Side-chain substitutions in a minibinder against a coral NTR domain-containing protein

The target is an NTR domain-containing protein from Scleractinia.

Target sequence: MGYLLILFFFSNAFISVCRACSCLPSHPQNEYCNSAFVIRAKVLSESTEQPLQTEPPETAIEEHIPAEFIQEQVYTLRILKIYKGAREINKTEGVEVYGSRRRTLRAKLYTPARASSCHVPLRNRTVYLLTGQILHNRLRTGGCKWRTEWSLITRKQRAGIRRFYGENCMCQVGMCFGSNCDKMLSGCEKVEWKAPMKEHCKSKHSYCMRDWSGDACAWRVSDEYKRCLKKIP

Starting binder sequence: MDAERALRAGESFSYTDFYDAMDRYERRGGPKDFERRFRPAAIAVYDELRRSGVPEREAMLAYFAASQVLFLEYVRRR

All structures and binding outcomes described here are computational predictions, and none has been measured.

Step 1 substitutes Lys32→Phe/Phe34→Tyr, and the pair is expected to enhance affinity. Binder Lys32 only grazes target Pro233, and Phe34 has no consistent partner. Afterwards the binder sits differently, with Phe32 against target Met197, His200 and Lys231, and Tyr34 against target Pro196 and Met197. Aromatic rings plausibly suit this partly nonpolar surface, though neither substitution can be credited alone. Both enter the working design.

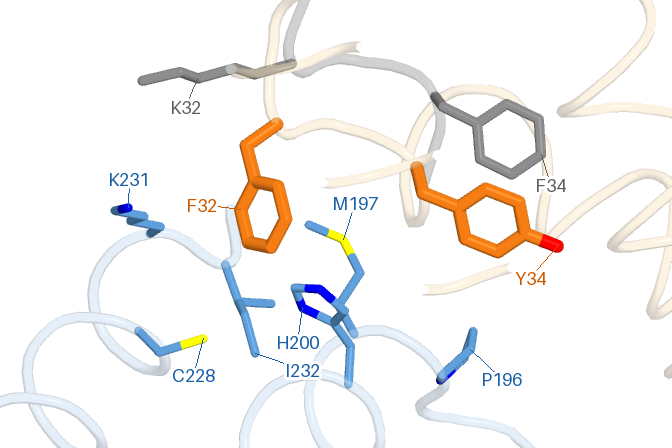
Lys32→Phe/Phe34→Tyr near target Pro196, Met197, His200 and Lys231, with the old binder laid onto the new pose, old side chains in gray, new ones in orange and target residues in blue. These views use one predicted model apiece and draw its polar contacts as dashes; only those that persist from model to model count as bonds in the text.

Step 2, Thr16→Gln, comes out behind in the prediction. Binder Thr16 rests against target Trp146, whereas the glutamine variant cannot be placed reliably on the target. A short, branched side chain may fit here better than a long, flexible amide. Threonine stays.

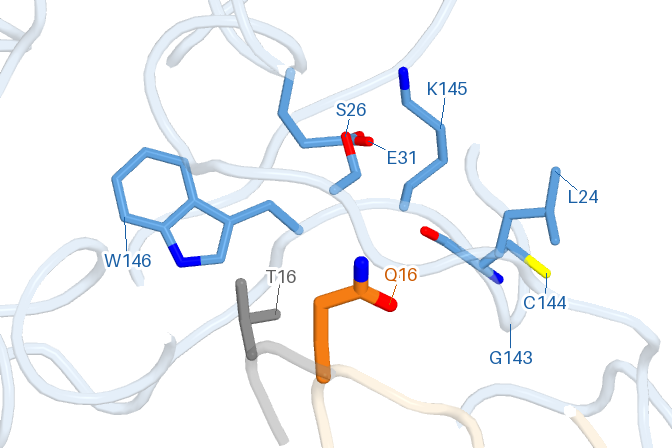
Thr16→Gln, with target residues including Cys144, Lys145 and Trp146.

Ser14→Gly, in step 3, is expected to hurt badly. Ser14 lies in a binder loop and touches target Cys144, and with glycine the model finds no dependable binding arrangement. Losing the side chain probably removes that contact and loosens the backbone just before the binder's second helix. Serine is kept.

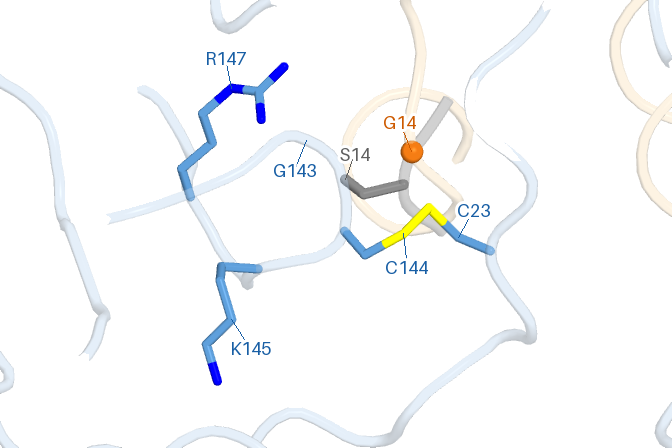
Ser14→Gly near target Cys23, Gly143 and Cys144.

In step 4, Glu26→Ala is expected to reduce affinity. From the binder's second helix, Glu26 forms a salt bridge with target Lys231. Alanine has neither the charge nor the reach for this, which may explain the result, although the variant's placement is too uncertain to inspect. The substitution is dropped.

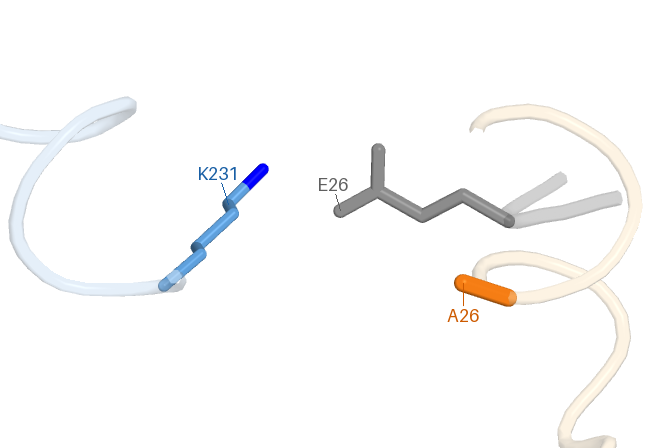
Glu26→Ala beside target Lys231.

Step 5 tries Asp23→Leu, which is expected to hurt. Binder Asp23 makes a hydrogen bond to target His200 and a salt bridge with target Lys204. Leucine can form neither, and no trustworthy complex emerges with it. This spot seems to call for a polar partner, and aspartate remains.

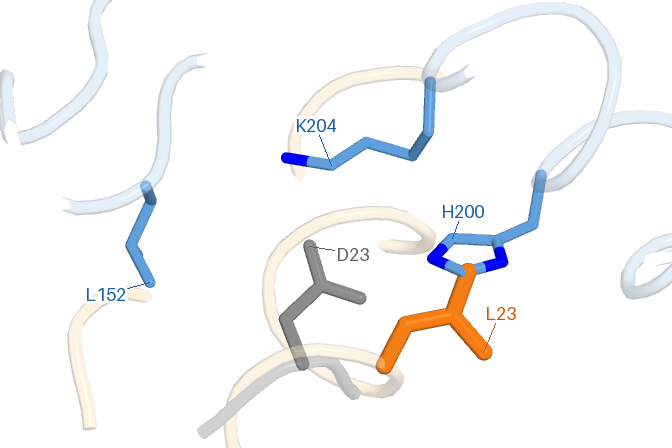
Asp23→Leu near target Leu152, His200 and Lys204, with the variant laid onto the earlier design's pose.

With Tyr46→Asp, step 6 comes out behind in the prediction. Tyr46, on the binder's third helix, lies against target Trp193. The variant's position on the target is unresolved, but a small charged group is probably a poor replacement for a ring beside a tryptophan. Tyrosine is retained.

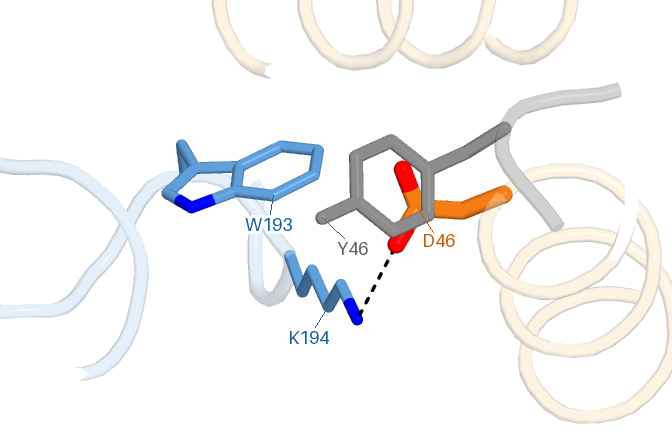
Tyr46→Asp beside target Trp193 and Lys194.

Step 7 makes the substitution Asp17→Glu and is expected to reduce affinity. Binder Asp17 forms a salt bridge with target Arg147. Glutamate keeps the charge but adds a carbon to the side chain, and the model no longer settles on a binding mode. The geometry of the pair may matter as well as its charge, and aspartate stays.

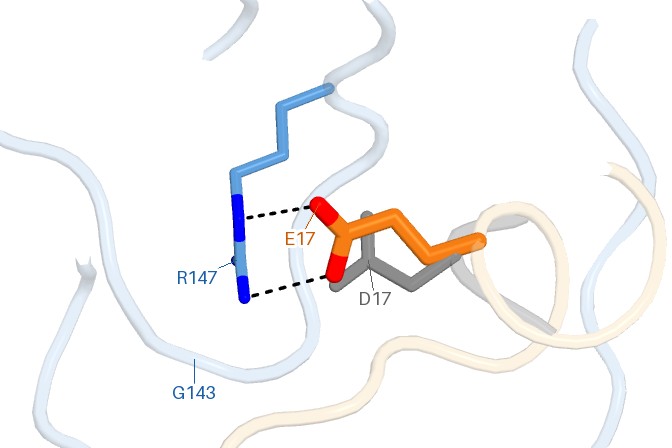
Asp17→Glu near target Gly143 and Arg147.

Phe13→Leu, step 8, is expected to hurt. Phe13, in a binder loop, only brushes target Cys23 and Gly143, yet the leucine variant has no reliable placement. Such light contacts do not explain the loss, though the ring might help shape the loop. Phenylalanine is kept.

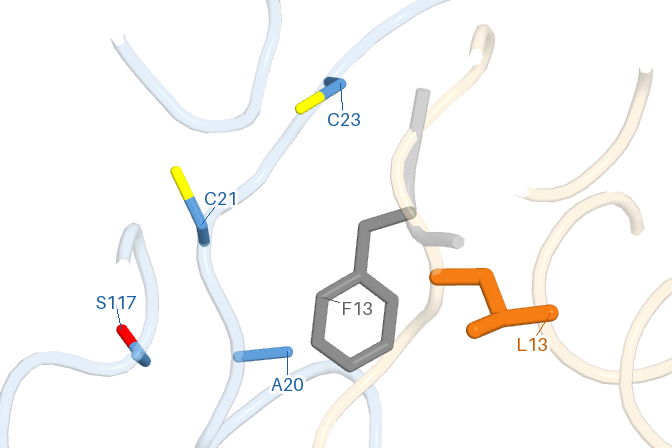
Phe13→Leu near target Cys21, Cys23 and Ser117.

In step 9, Gly10→Ser is expected to enhance affinity greatly. Gly10, in the binder's first helix, makes only a glancing contact with target Ser117. With serine the binder shifts, and the backbone at position 10 forms a hydrogen bond to target Ser22. Binder Tyr15, Asp20 and Asp23 gain contacts with target Cys23, Thr148 and Leu152, respectively, while Asp20 gives up its salt bridge with target Lys204.

Glycine has the same backbone bonding groups, so the benefit may be indirect: serine restricts the backbone and could favor a better seating of the whole binder. Ser10 joins the working design.

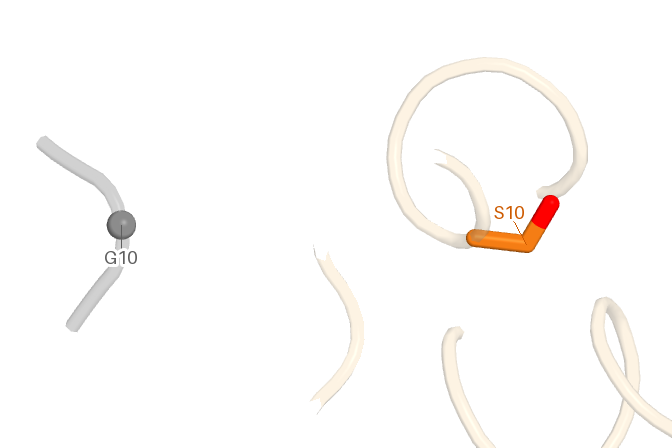
Gly10→Ser, with the old binder laid onto the new pose and no target residue close enough to be drawn.

Step 10, Phe64→Tyr, comes out about level in the prediction. On the binder's fourth helix, either ring nestles among target Leu24, Pro25, Trp193 and Pro196. Tyrosine adds a hydrogen bond to the backbone of Trp193, but a hydroxyl must shed water to make such a bond, which may cancel the gain. Phe64 remains.

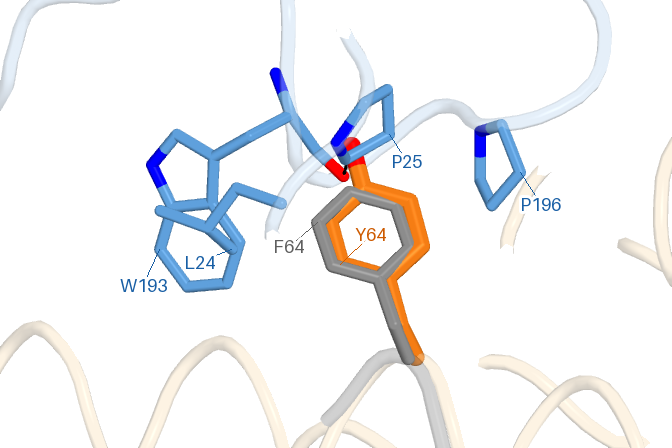
Phe64→Tyr among target Leu24, Pro25, Trp193 and Pro196.

Step 11 introduces Glu11→Arg, which is expected to leave affinity essentially unchanged. Both binder side chains merely skim target Ala20, Cys21, Ser22 and Ser117. Neither forms a salt bridge with the target, which probably explains why reversing the charge matters so little. The substitution is not adopted.

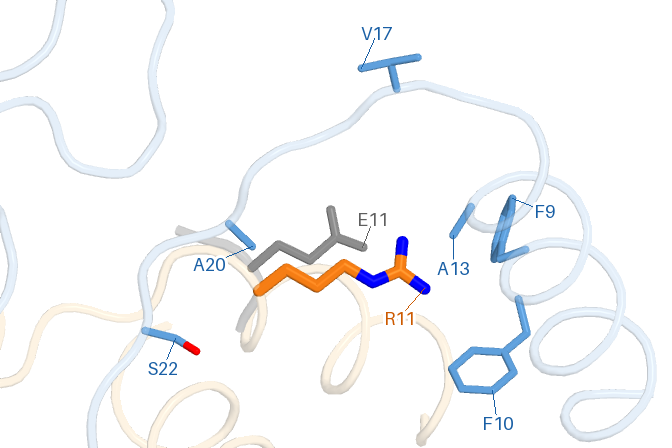
Glu11→Arg near target Val17, Ala20 and Ser22.

Ser12→Gly, in step 12, is expected neither to help nor to hurt. Binder Ser12 has only a faint contact with target Ser117. In the variant, the Gly12 backbone forms a hydrogen bond to target Ser22, and the backbone of binder Phe13 bonds to that of target Cys23. Glycine's extra flexibility may offset these bonds. Serine stays.

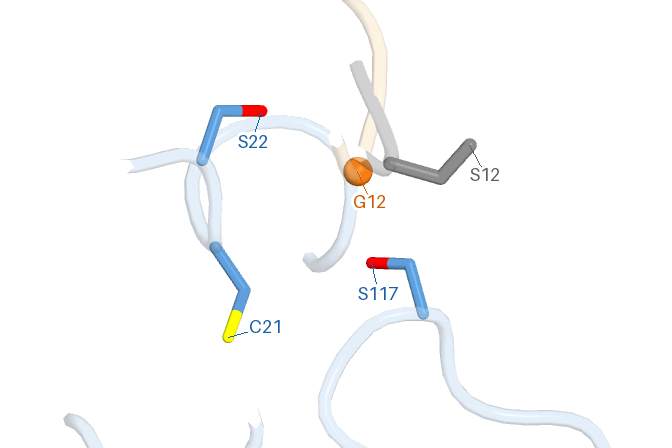
Ser12→Gly near target Cys21, Ser22 and Ser117.

Step 13 combines Glu26→Met/Tyr63→Phe and comes out roughly even in the prediction. Binder position 26 trades a salt bridge, now with target Lys204, for nonpolar contact with target Met197. Binder position 63 keeps its ring against target Trp193, Lys194 and Pro196 but loses a hydrogen bond to the Lys194 backbone. Methionine may recover through packing what the earlier alanine could not, although opposing effects of the two substitutions cannot be excluded. Neither is carried forward.

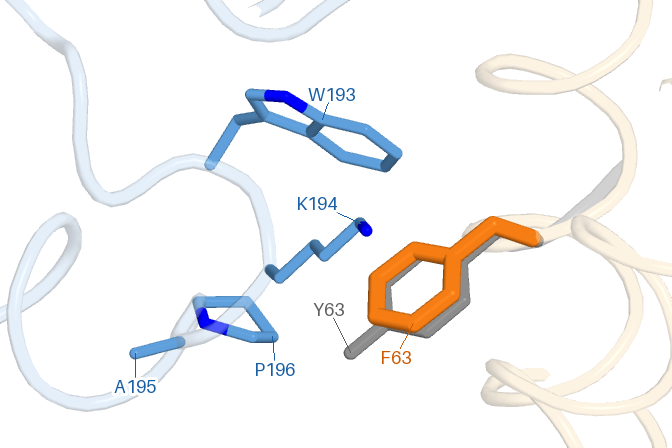
Tyr63→Phe beside target Trp193, Lys194 and Pro196.

In step 14, Asp20→Asn is expected to help. Binder Asp20 forms a hydrogen bond with target Thr148 and touches Thr148 and Leu152. Asparagine loses the Leu152 contact but keeps its hold on Thr148 and adds a hydrogen bond to the backbone of target Arg147. An amide can donate hydrogen bonds as well as accept them, which probably suits this target strand better than a carboxylate that has lost its salt bridge. Asn20 enters the working design.

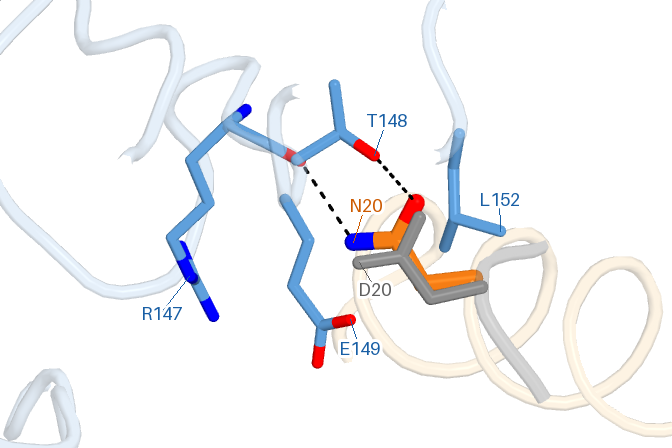
Asp20→Asn beside target Arg147, Thr148, Glu149 and Leu152.

Step 15, Arg57→His/Leu61→Phe, comes out behind in the prediction. Both positions are on the binder's fourth helix. Arg57 grazes target Ser22 and Leu24, whereas histidine meets target Phe177. Phe61 touches target Ser22, Cys23 and Leu24, just as leucine does. These contacts show no clear cause, and this step alone cannot separate the two substitutions. Both are discarded.

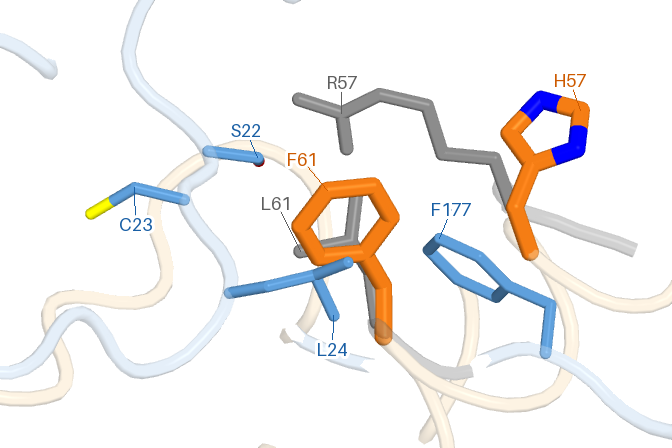
Arg57→His/Leu61→Phe near target Ser22, Cys23, Leu24 and Phe177.

Step 16 substitutes Glu11→Phe and is expected to reduce affinity sharply. Where binder Glu11 hardly meets the target, phenylalanine lies against target Phe10, Ala13 and Val17, and its backbone forms a hydrogen bond to target Ser22. Meanwhile binder Tyr15 loses contact with target Leu24, and binder Arg24 comes close to the like-charged target Arg123. Since arginine is tolerated at position 11, size alone is an unlikely cause. The ring may instead draw in the target's hydrophobic N-terminal segment at the expense of the main interface. Glutamate is retained.

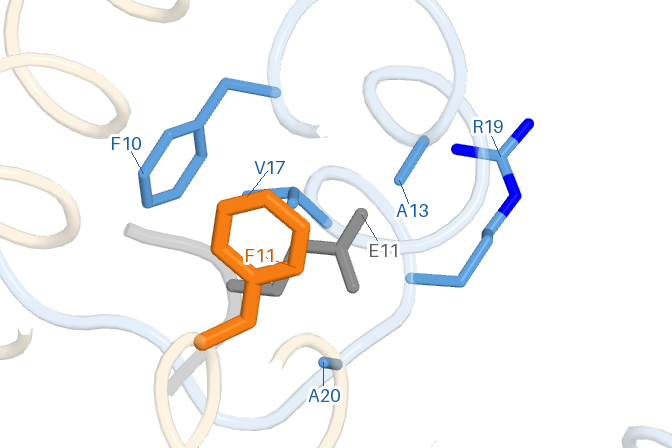
Glu11→Phe near target Phe10, Ala13 and Val17.

Arg27→Gln/Tyr63→Arg, step 17, is expected to hurt. Binder Arg27 forms a hydrogen bond with target Ser151, while glutamine bonds to that residue's backbone and touches target Leu152. Binder Arg63 preserves the hydrogen bond to the target Lys194 backbone but loses the ring's packing against Trp193, Lys194 and Pro196. Binder Tyr34 and Arg39 also lose contacts with this region. The missing ring is a plausible cause, given the level result with Phe63, but neither substitution is tested alone. Neither is kept.

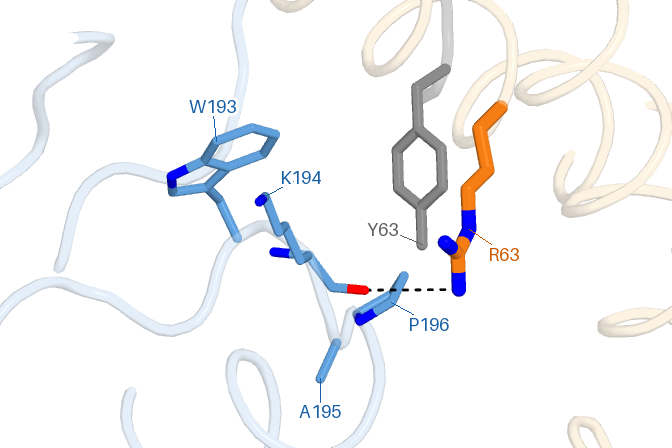
Tyr63→Arg beside target Trp193, Lys194 and Pro196.

Step 18 tries Leu61→Phe by itself, and it comes out behind in the prediction. Both binder side chains touch target Ser22, Cys23 and Leu24, so the contacts leave the result unexplained, though the larger, flatter ring may fit less well. This substitution could account for the loss in step 15, leaving the effect of His57 unknown. Leucine stays.

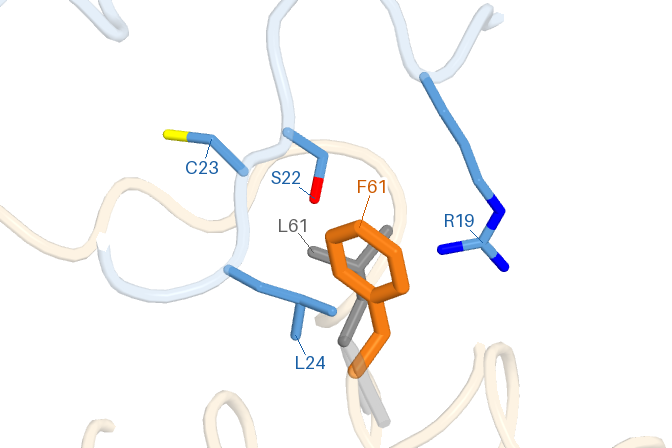
Leu61→Phe beside target Ser22, Cys23 and Leu24.

The best design overall carries Gly10→Ser/Asp20→Asn/Lys32→Phe/Phe34→Tyr. It comes out far ahead of the starting binder in the prediction, and its interface is modelled with confidence.

Final binder sequence: MDAERALRASESFSYTDFYNAMDRYERRGGPFDYERRFRPAAIAVYDELRRSGVPEREAMLAYFAASQVLFLEYVRRR

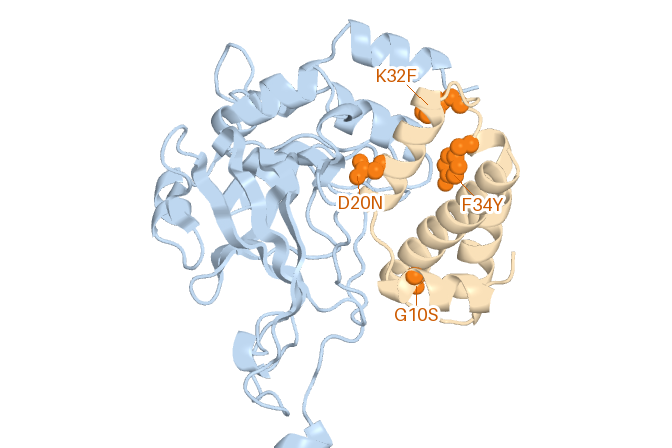
The whole final complex, with the target in pale blue, the binder in pale orange and the side chains that differ from the start as orange spheres.

For this target, the predictions favor aromatic and nonpolar side chains over the surface around target Trp193, Pro196 and Met197. Binder Phe32, Tyr34, Tyr46, Tyr63 and Phe64 supply the rings, and a hydroxyl appears optional at 64 and perhaps at 63. Binder Tyr15, Met60 and Leu61 extend the packing across target Leu24 and its neighbors.

Along the binder's second helix, the predictions favor closely matched polar groups: Thr16 and Asn20 for the backbone of target Arg147, Asp17 for its side chain, and Asp23 for target His200 and Lys204. Binder Glu26 pairs with target Lys204 and Lys231, though methionine may be tolerated there. Ahead of this helix, they favor serine over glycine at binder positions 10 and 14, and phenylalanine over leucine at 13.

The modelled results argue against phenylalanine at binder positions 11 and 61, longer side chains at 16 and 17, leucine at 23, alanine at 26, and a charge in place of the ring at 46 and possibly 63. An added hydrogen bond or hydrophobic contact does not by itself improve predicted affinity, and is best judged by what happens across the whole interface.